Side-chain swaps in a minibinder against an IS630 family transposase

The starting design was a 68-residue minibinder whose two helices and connecting loop lay against a largely helical surface of an IS630 family transposase from Pseudomonadota. All structures and binding outcomes described here were computed rather than measured.

Target sequence: MRVAPTVTLTSEELSELSRIVASRLSSVRLSLRARMILLAAEGLQNKEIAERLGVDRVQVAGWRKRYLEQRLAGIELDLPRGPIR

Starting design: SFREVREAEEEFYRSKRDAARALEETRRAGGEEDEDEFREAEELVAKYFEHQRRELERMKEEARREAQ

Here is the predicted structure of the unmutated complex.
Amino acid sequence: MRVAPTVTLTSEELSELSRIVASRLSSVRLSLRARMILLAAEGLQNKEIAERLGVDRVQVAGWRKRYLEQRLAGIELDLPRGPIR
Amino acid sequence: SFREVREAEEEFYRSKRDAARALEETRRAGGEEDEDEFREAEELVAKYFEHQRRELERMKEEARREAQ
Repeated sequence: MRVAPTVTLTSEELSELSRIVASRLSSVRLSLRARMILLAAEGLQNKEIAERLGVDRVQVAGWRKRYLEQRLAGIELDLPRGPIR
Repeated sequence: SFREVREAEEEFYRSKRDAARALEETRRAGGEEDEDEFREAEELVAKYFEHQRRELERMKEEARREAQ
């Protein structure tokens, strides 16, 4: 808690997060999560991220934690509920 | 150490090149309707690399002080 863990991105993760933000096909929720992670990687604290994106600070902390634990899978989460096709 | 700095710098440039390619691929896949989203993504990526550049400069300064 003293210093929020630095979110360090691999080249692949940075590319995928940026692609998510760049596309109108991404859901609003997915796009917001990707922006939270990119701002965290830029070094912003949860309060600053929350203020910039207009979301709750607790929500930001939750998504940062999920990313640290599960990486991209942690934010893309509408799967796997079952076979999609 | 200077070795850690060199490795970080190599990673910085590799990541920057890969991100530029991915954004270009996304640009080609999108239409004019995605322009605002694409511009936002470009700005986020640019700020990310500006932060990484500053971190790299801090590492260089630390390595110099350790060598004193």

The binder's first helix ran from target S11 to A22, and its loop met target R24. On the second helix, L44 rested against target V21, R35, L38 and L39, while Y48 and F49 gathered around target L14. Binder E40 formed a salt bridge with target R35. Each design was made from, and compared with, the best so far, called the reference.

1. E33W was expected to give a weaker binder. The loop glutamate had rested against target R24, whereas tryptophan only grazed target A22 and R24. Binder E32 gained a backbone hydrogen bond to target R24 and contact with target L25, apparently without making up the loss.

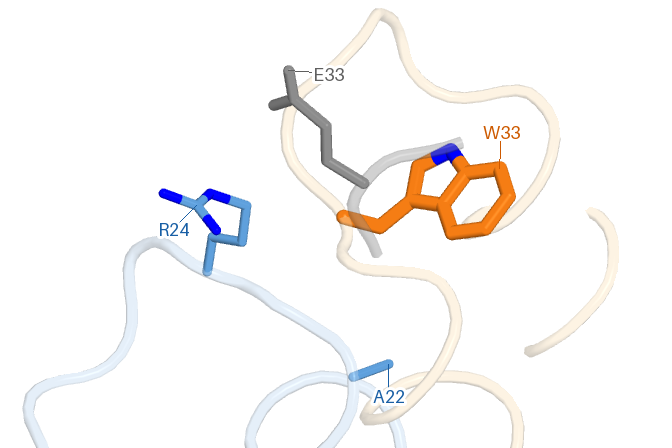
E33W beside target A22 and R24, with the old side chain gray, the new one orange and target residues blue. Each close-up shows one of several predicted models, with close polar atoms joined by dashes; a bond that most other predictions lack is treated as absent in the text.

2. With D34R+Y48F, a much weaker binder was expected, and no reliable placement emerged. Binder D34 had touched target R24, and Y48 had covered target L9, L14 and A41. Repulsion between arginines or loss of the tyrosine hydroxyl could have been responsible.

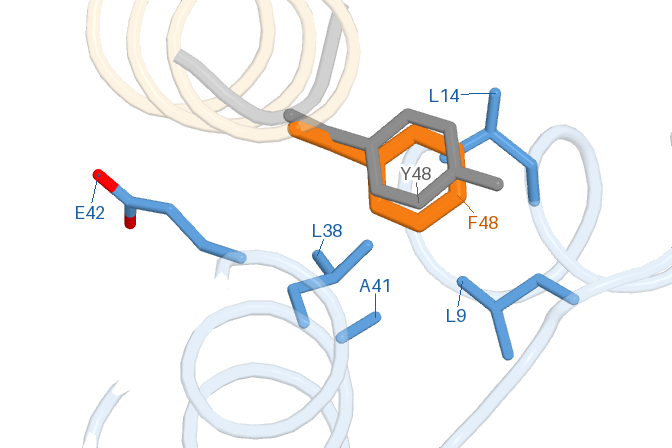
Y48F overlaid on the earlier pose, near target L9, L14 and A41.

3. The S15L design was predicted to be a far weaker binder. Serine on the first helix had fitted against target S11, and the leucine variant could not be placed with confidence, perhaps because this polar spot had little room for a larger, nonpolar group.

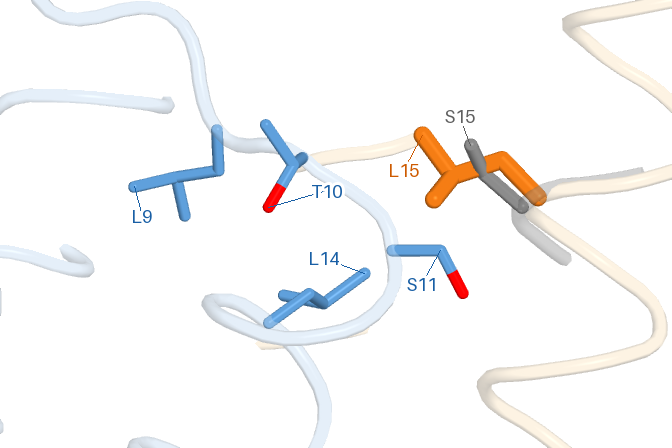
S15L near target T10, S11 and L14.

4. E33L was also expected to weaken binding greatly, leaving the complex uncertain. Together with the tryptophan result, this suggested that the positively charged target R24 favored an acidic neighbor over a hydrophobic one at binder position 33.

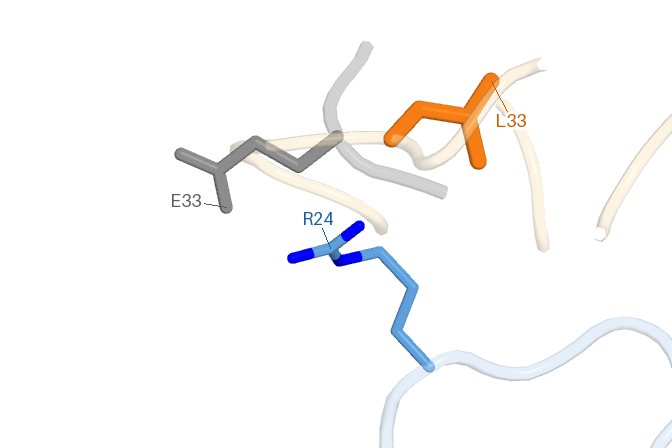
E33L beside target R24.

5. Combining the swaps as S15L+E33L gave a much weaker predicted binder, again without a dependable pose. Polar residues facing target S11 and R24 were both replaced, and neither swap rescued the other.

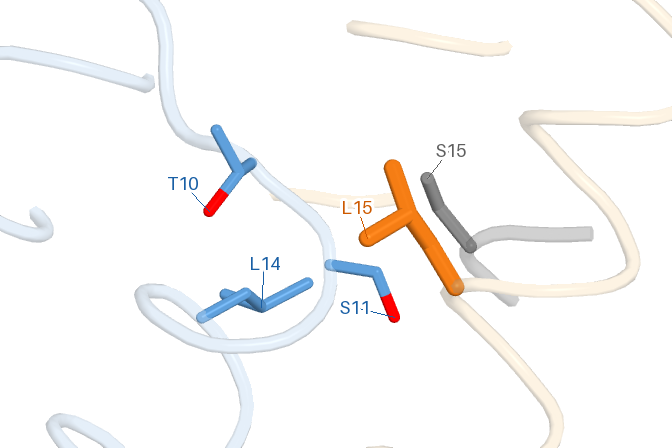
S15L from the paired swap, with target T10, S11 and L14.

6. V45R was expected to produce a far weaker binder. Valine on the second helix had only brushed target S18, yet the variant had no trustworthy placement. A long, charged side chain may have been difficult to accommodate near target L14.

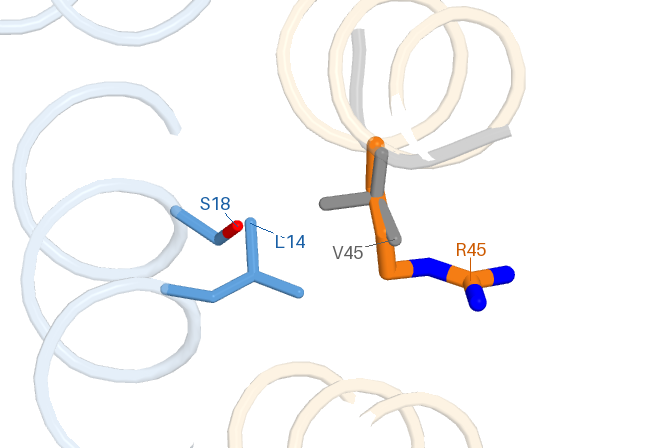
V45R near target L14 and S18.

7. For F38I+H51M, the prediction was a much weaker binder of uncertain orientation. Binder F38 had made marginal contact with target A22, while H51 had hydrogen-bonded to the backbone of target E42. Methionine's side chain cannot donate that bond, although the two swaps could not be judged separately.

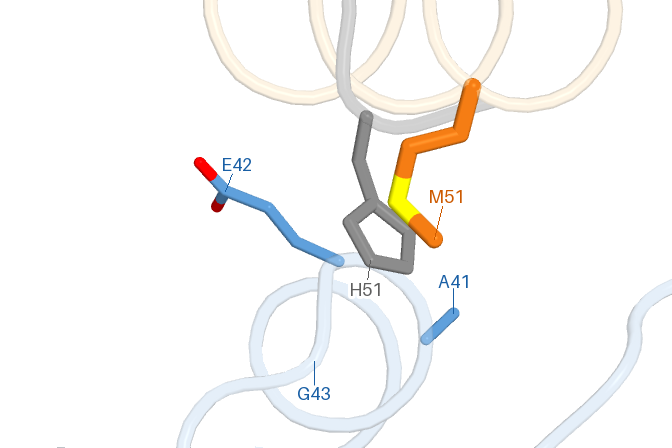
H51M beside target A41, E42 and G43.

8. The G30Q design was expected to be a stronger binder and became the reference. Glycine at the end of the first helix had made no lasting contact. Glutamine reached target S23 and R24 and hydrogen-bonded to the R24 backbone, while binder F38 settled against target A22. The added amide plausibly anchored this end of the helix.

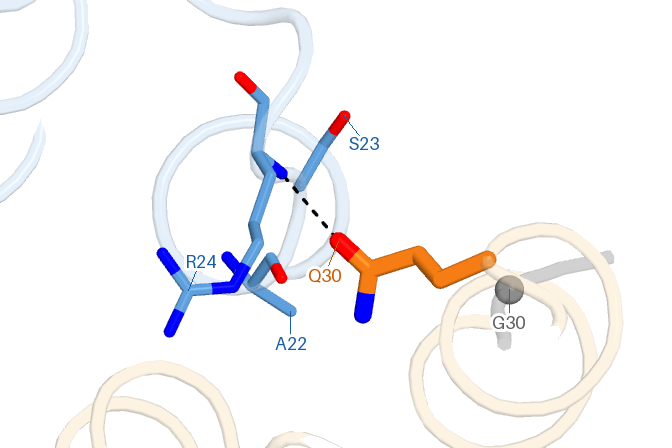
G30Q with target A22, S23 and R24.

9. A41F was predicted to make a far weaker binder, with no convincing arrangement on the target. The binder's alanine had sat against target V21 and A22, where the helices probably approached too closely to admit an aromatic ring.

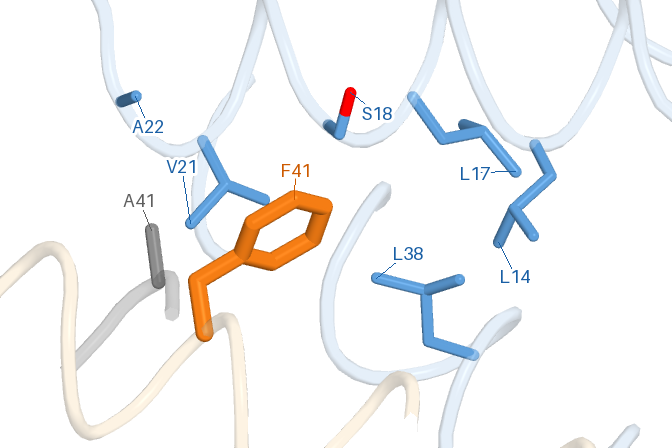
Binder A41F among target S18, V21, A22 and L38.

10. A20K+K47R left expected binding about the same and was not kept. Binder position 20 made no sustained contact with either side chain. R47 added a salt bridge to target E42 but, like the lysine, lay near the positive target R52, which may have limited the benefit.

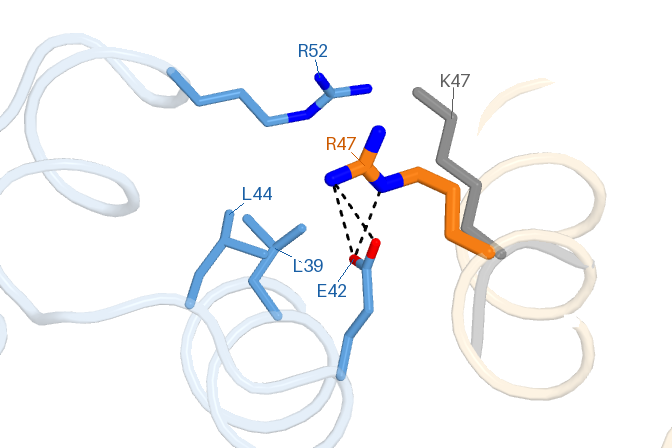
K47R near target E42 and R52.

11. A weaker binder was expected from H51R. Arginine still touched target E42, but its hydrogen bond went to the backbone of target A41 instead. Elsewhere, binder E37 gained contact with target A22 and binder V45 left target S18. The more compact histidine seemed better matched to this edge of the site.

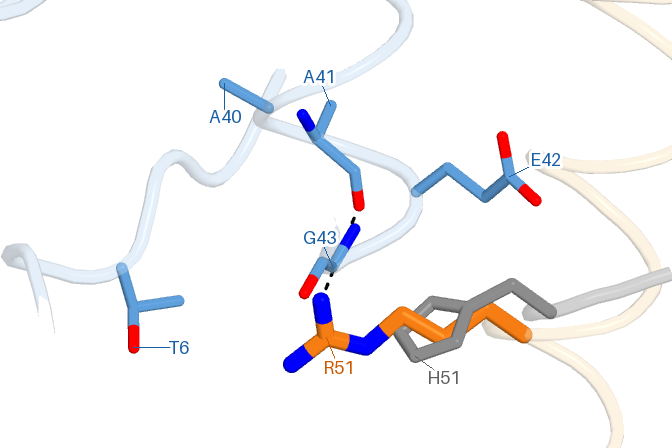
H51R beside target A41, E42 and G43.

12. Y48W was expected to yield a much weaker binder, and its position on the target was unresolved. Tyrosine had fitted against target L9, L14 and A41, a nonpolar patch whose shape may not have suited the broader indole ring.

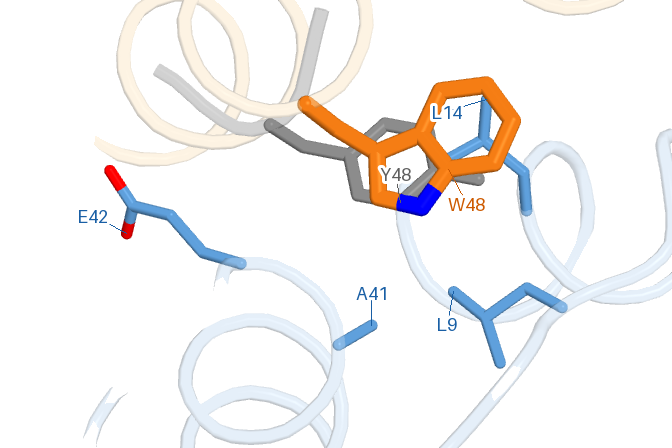
Y48W with target L9, L14, A41 and E42.

13. With L44R, predicted binding was far weaker and no credible pose remained. The binder's leucine had nestled against target R35, L38 and L39. Arginine would presumably bury a charge among those leucines, next to another positive side chain.

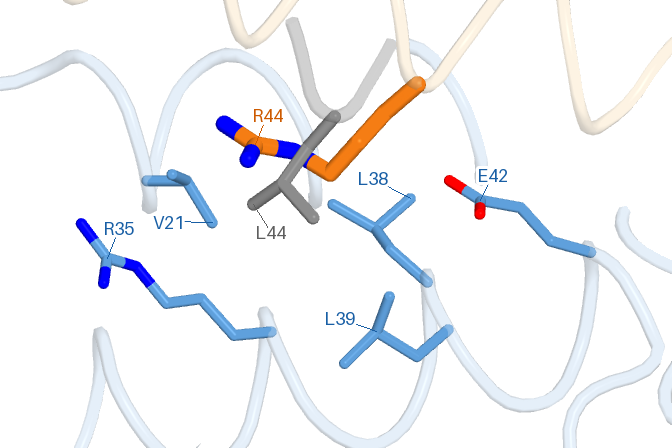
Binder L44R among target V21, R35, L38 and L39.

14. The Q30W design was expected to be a much weaker binder and could not be reliably positioned. It replaced the amide bonded to the backbone of target R24 with a rigid, bulky ring. Glutamine's advantage over glycine therefore seemed to depend on a slender polar group, beyond size alone.

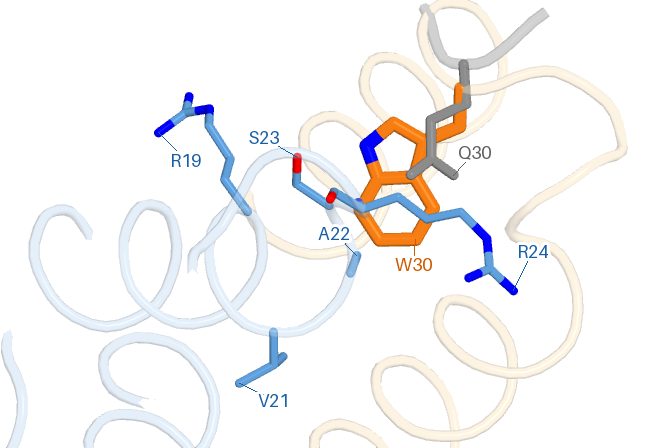
Q30W overlaid on the earlier pose, beside target A22, S23 and R24.

15. A22Q+F49I gave a weaker predicted binder. Binder A22 had touched target S15 and R19, but glutamine kept only S15, and isoleucine scarcely reached target L14. Although binder Y48 gained a hydrogen bond to the backbone of target L9, the first helix lost contacts through L23 and T26, along with the Q30 hydrogen bond. Either swap could have disturbed the fit.

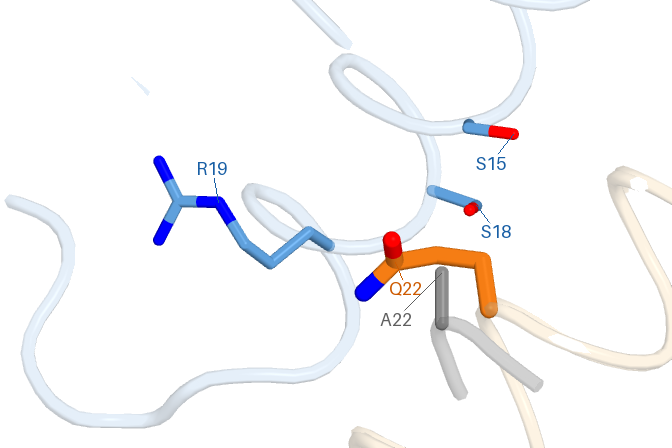
Binder A22Q facing target S15, S18 and R19.

16. F38M+K47R was expected to make a stronger binder, and both swaps joined G30Q in the reference. Methionine preserved contact with target A22, and arginine formed a salt bridge with target E42. Binder E37 and E40 gained packing against target A22 and R35, respectively, while D34 lost its salt bridge to target R24. K47R had brought no clear gain alongside A20K, so methionine may have contributed, but neither swap was tested alone.

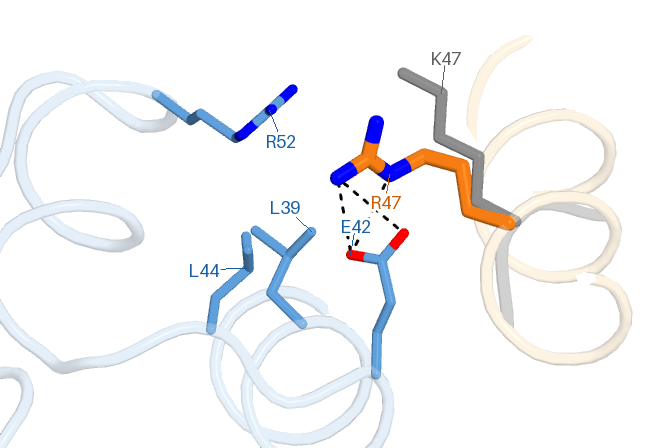
K47R with target L39, E42, L44 and R52.

17. Expected binding was essentially unchanged by A19V+E25L, and the reference stood. Valine retained contact with target L14 and added S11, while binder position 25 stayed out of the interface. Binder Q30, E33 and A41 gained contacts and M38 lost one, with no evident net benefit.

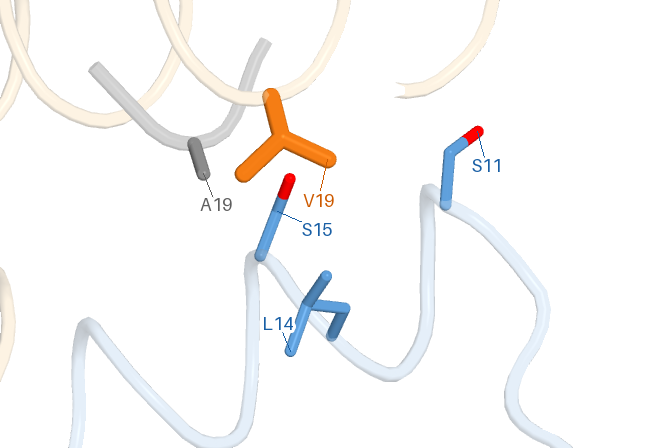
A19V near target S11, L14 and S15.

18. D34G was predicted to give a stronger binder and was carried forward. The aspartate no longer held a stable contact, and glycine only skimmed target A22 and R24. However, binder E33 now lay against target R24 and E37 against target S23, suggesting that glycine's backbone freedom let its neighbors settle.

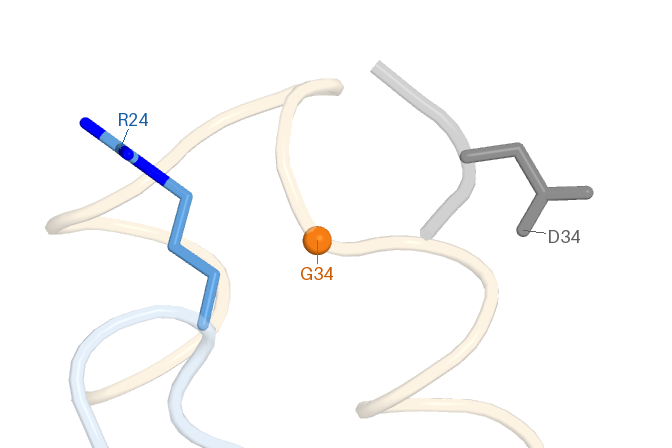
D34G beside target R24, with the old binder overlaid on the new pose.

19. With G34A, the design was expected to be a weaker binder. Alanine itself leaned on target R24, but binder A22 lost target S15 and binder E37 lost target S23. Even a methyl group may have restricted the loop enough to shift both helices.

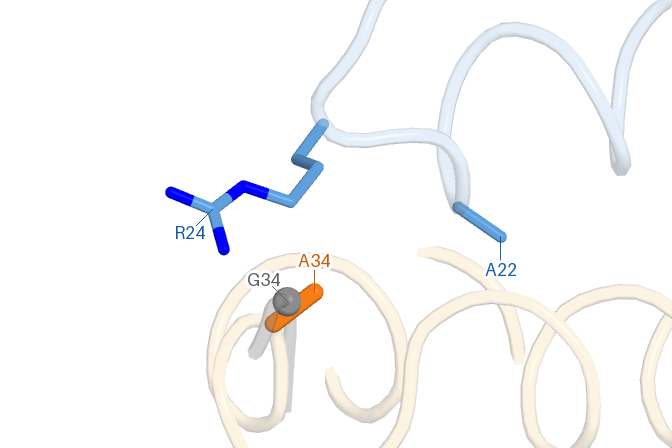
G34A near target A22 and R24.

The best overall was design 18, which carried G30Q+D34G+F38M+K47R. It had a confidently modelled interface and was expected to be a far stronger binder than the starting design.

Final design: SFREVREAEEEFYRSKRDAARALEETRRAQGEEGEDEMREAEELVARYFEHQRRELERMKEEARREAQ

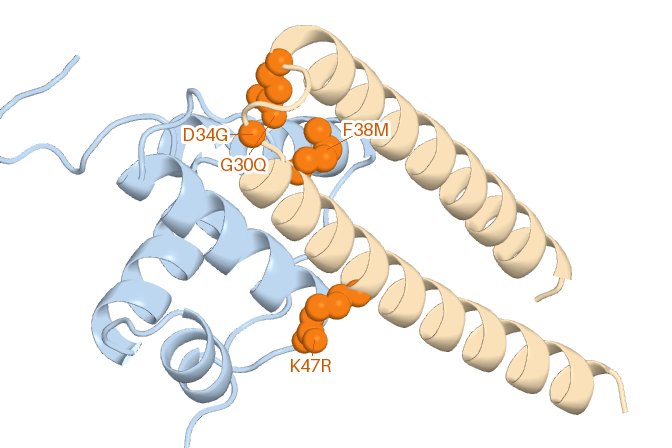
The final complex, with the target pale blue, the binder pale orange and side chains differing from the start as orange spheres.

Overall, the predictions favored a closely fitted, largely nonpolar center on the binder's second helix: a small A41 against target V21 and A22, leucine at 44 against target L38 and L39, and aromatic Y48 and F49 around target L14. Polar contacts surrounded it, with binder E40 paired to target R35, R47 and H51 engaging target E42, and a small S15 and hydrogen-bonding D18 meeting target S11. Near target A22 to R24, they favored glutamine at binder position 30, glutamate at 33 and a flexible glycine at 34. M38 and R47 were supported only as a pair. The swaps they argued against were bulky rings at binder positions 30 and 41, a larger ring at 48, hydrophobic replacements at 15 and 33, alanine at 34, and arginine at 44, 45 or 51.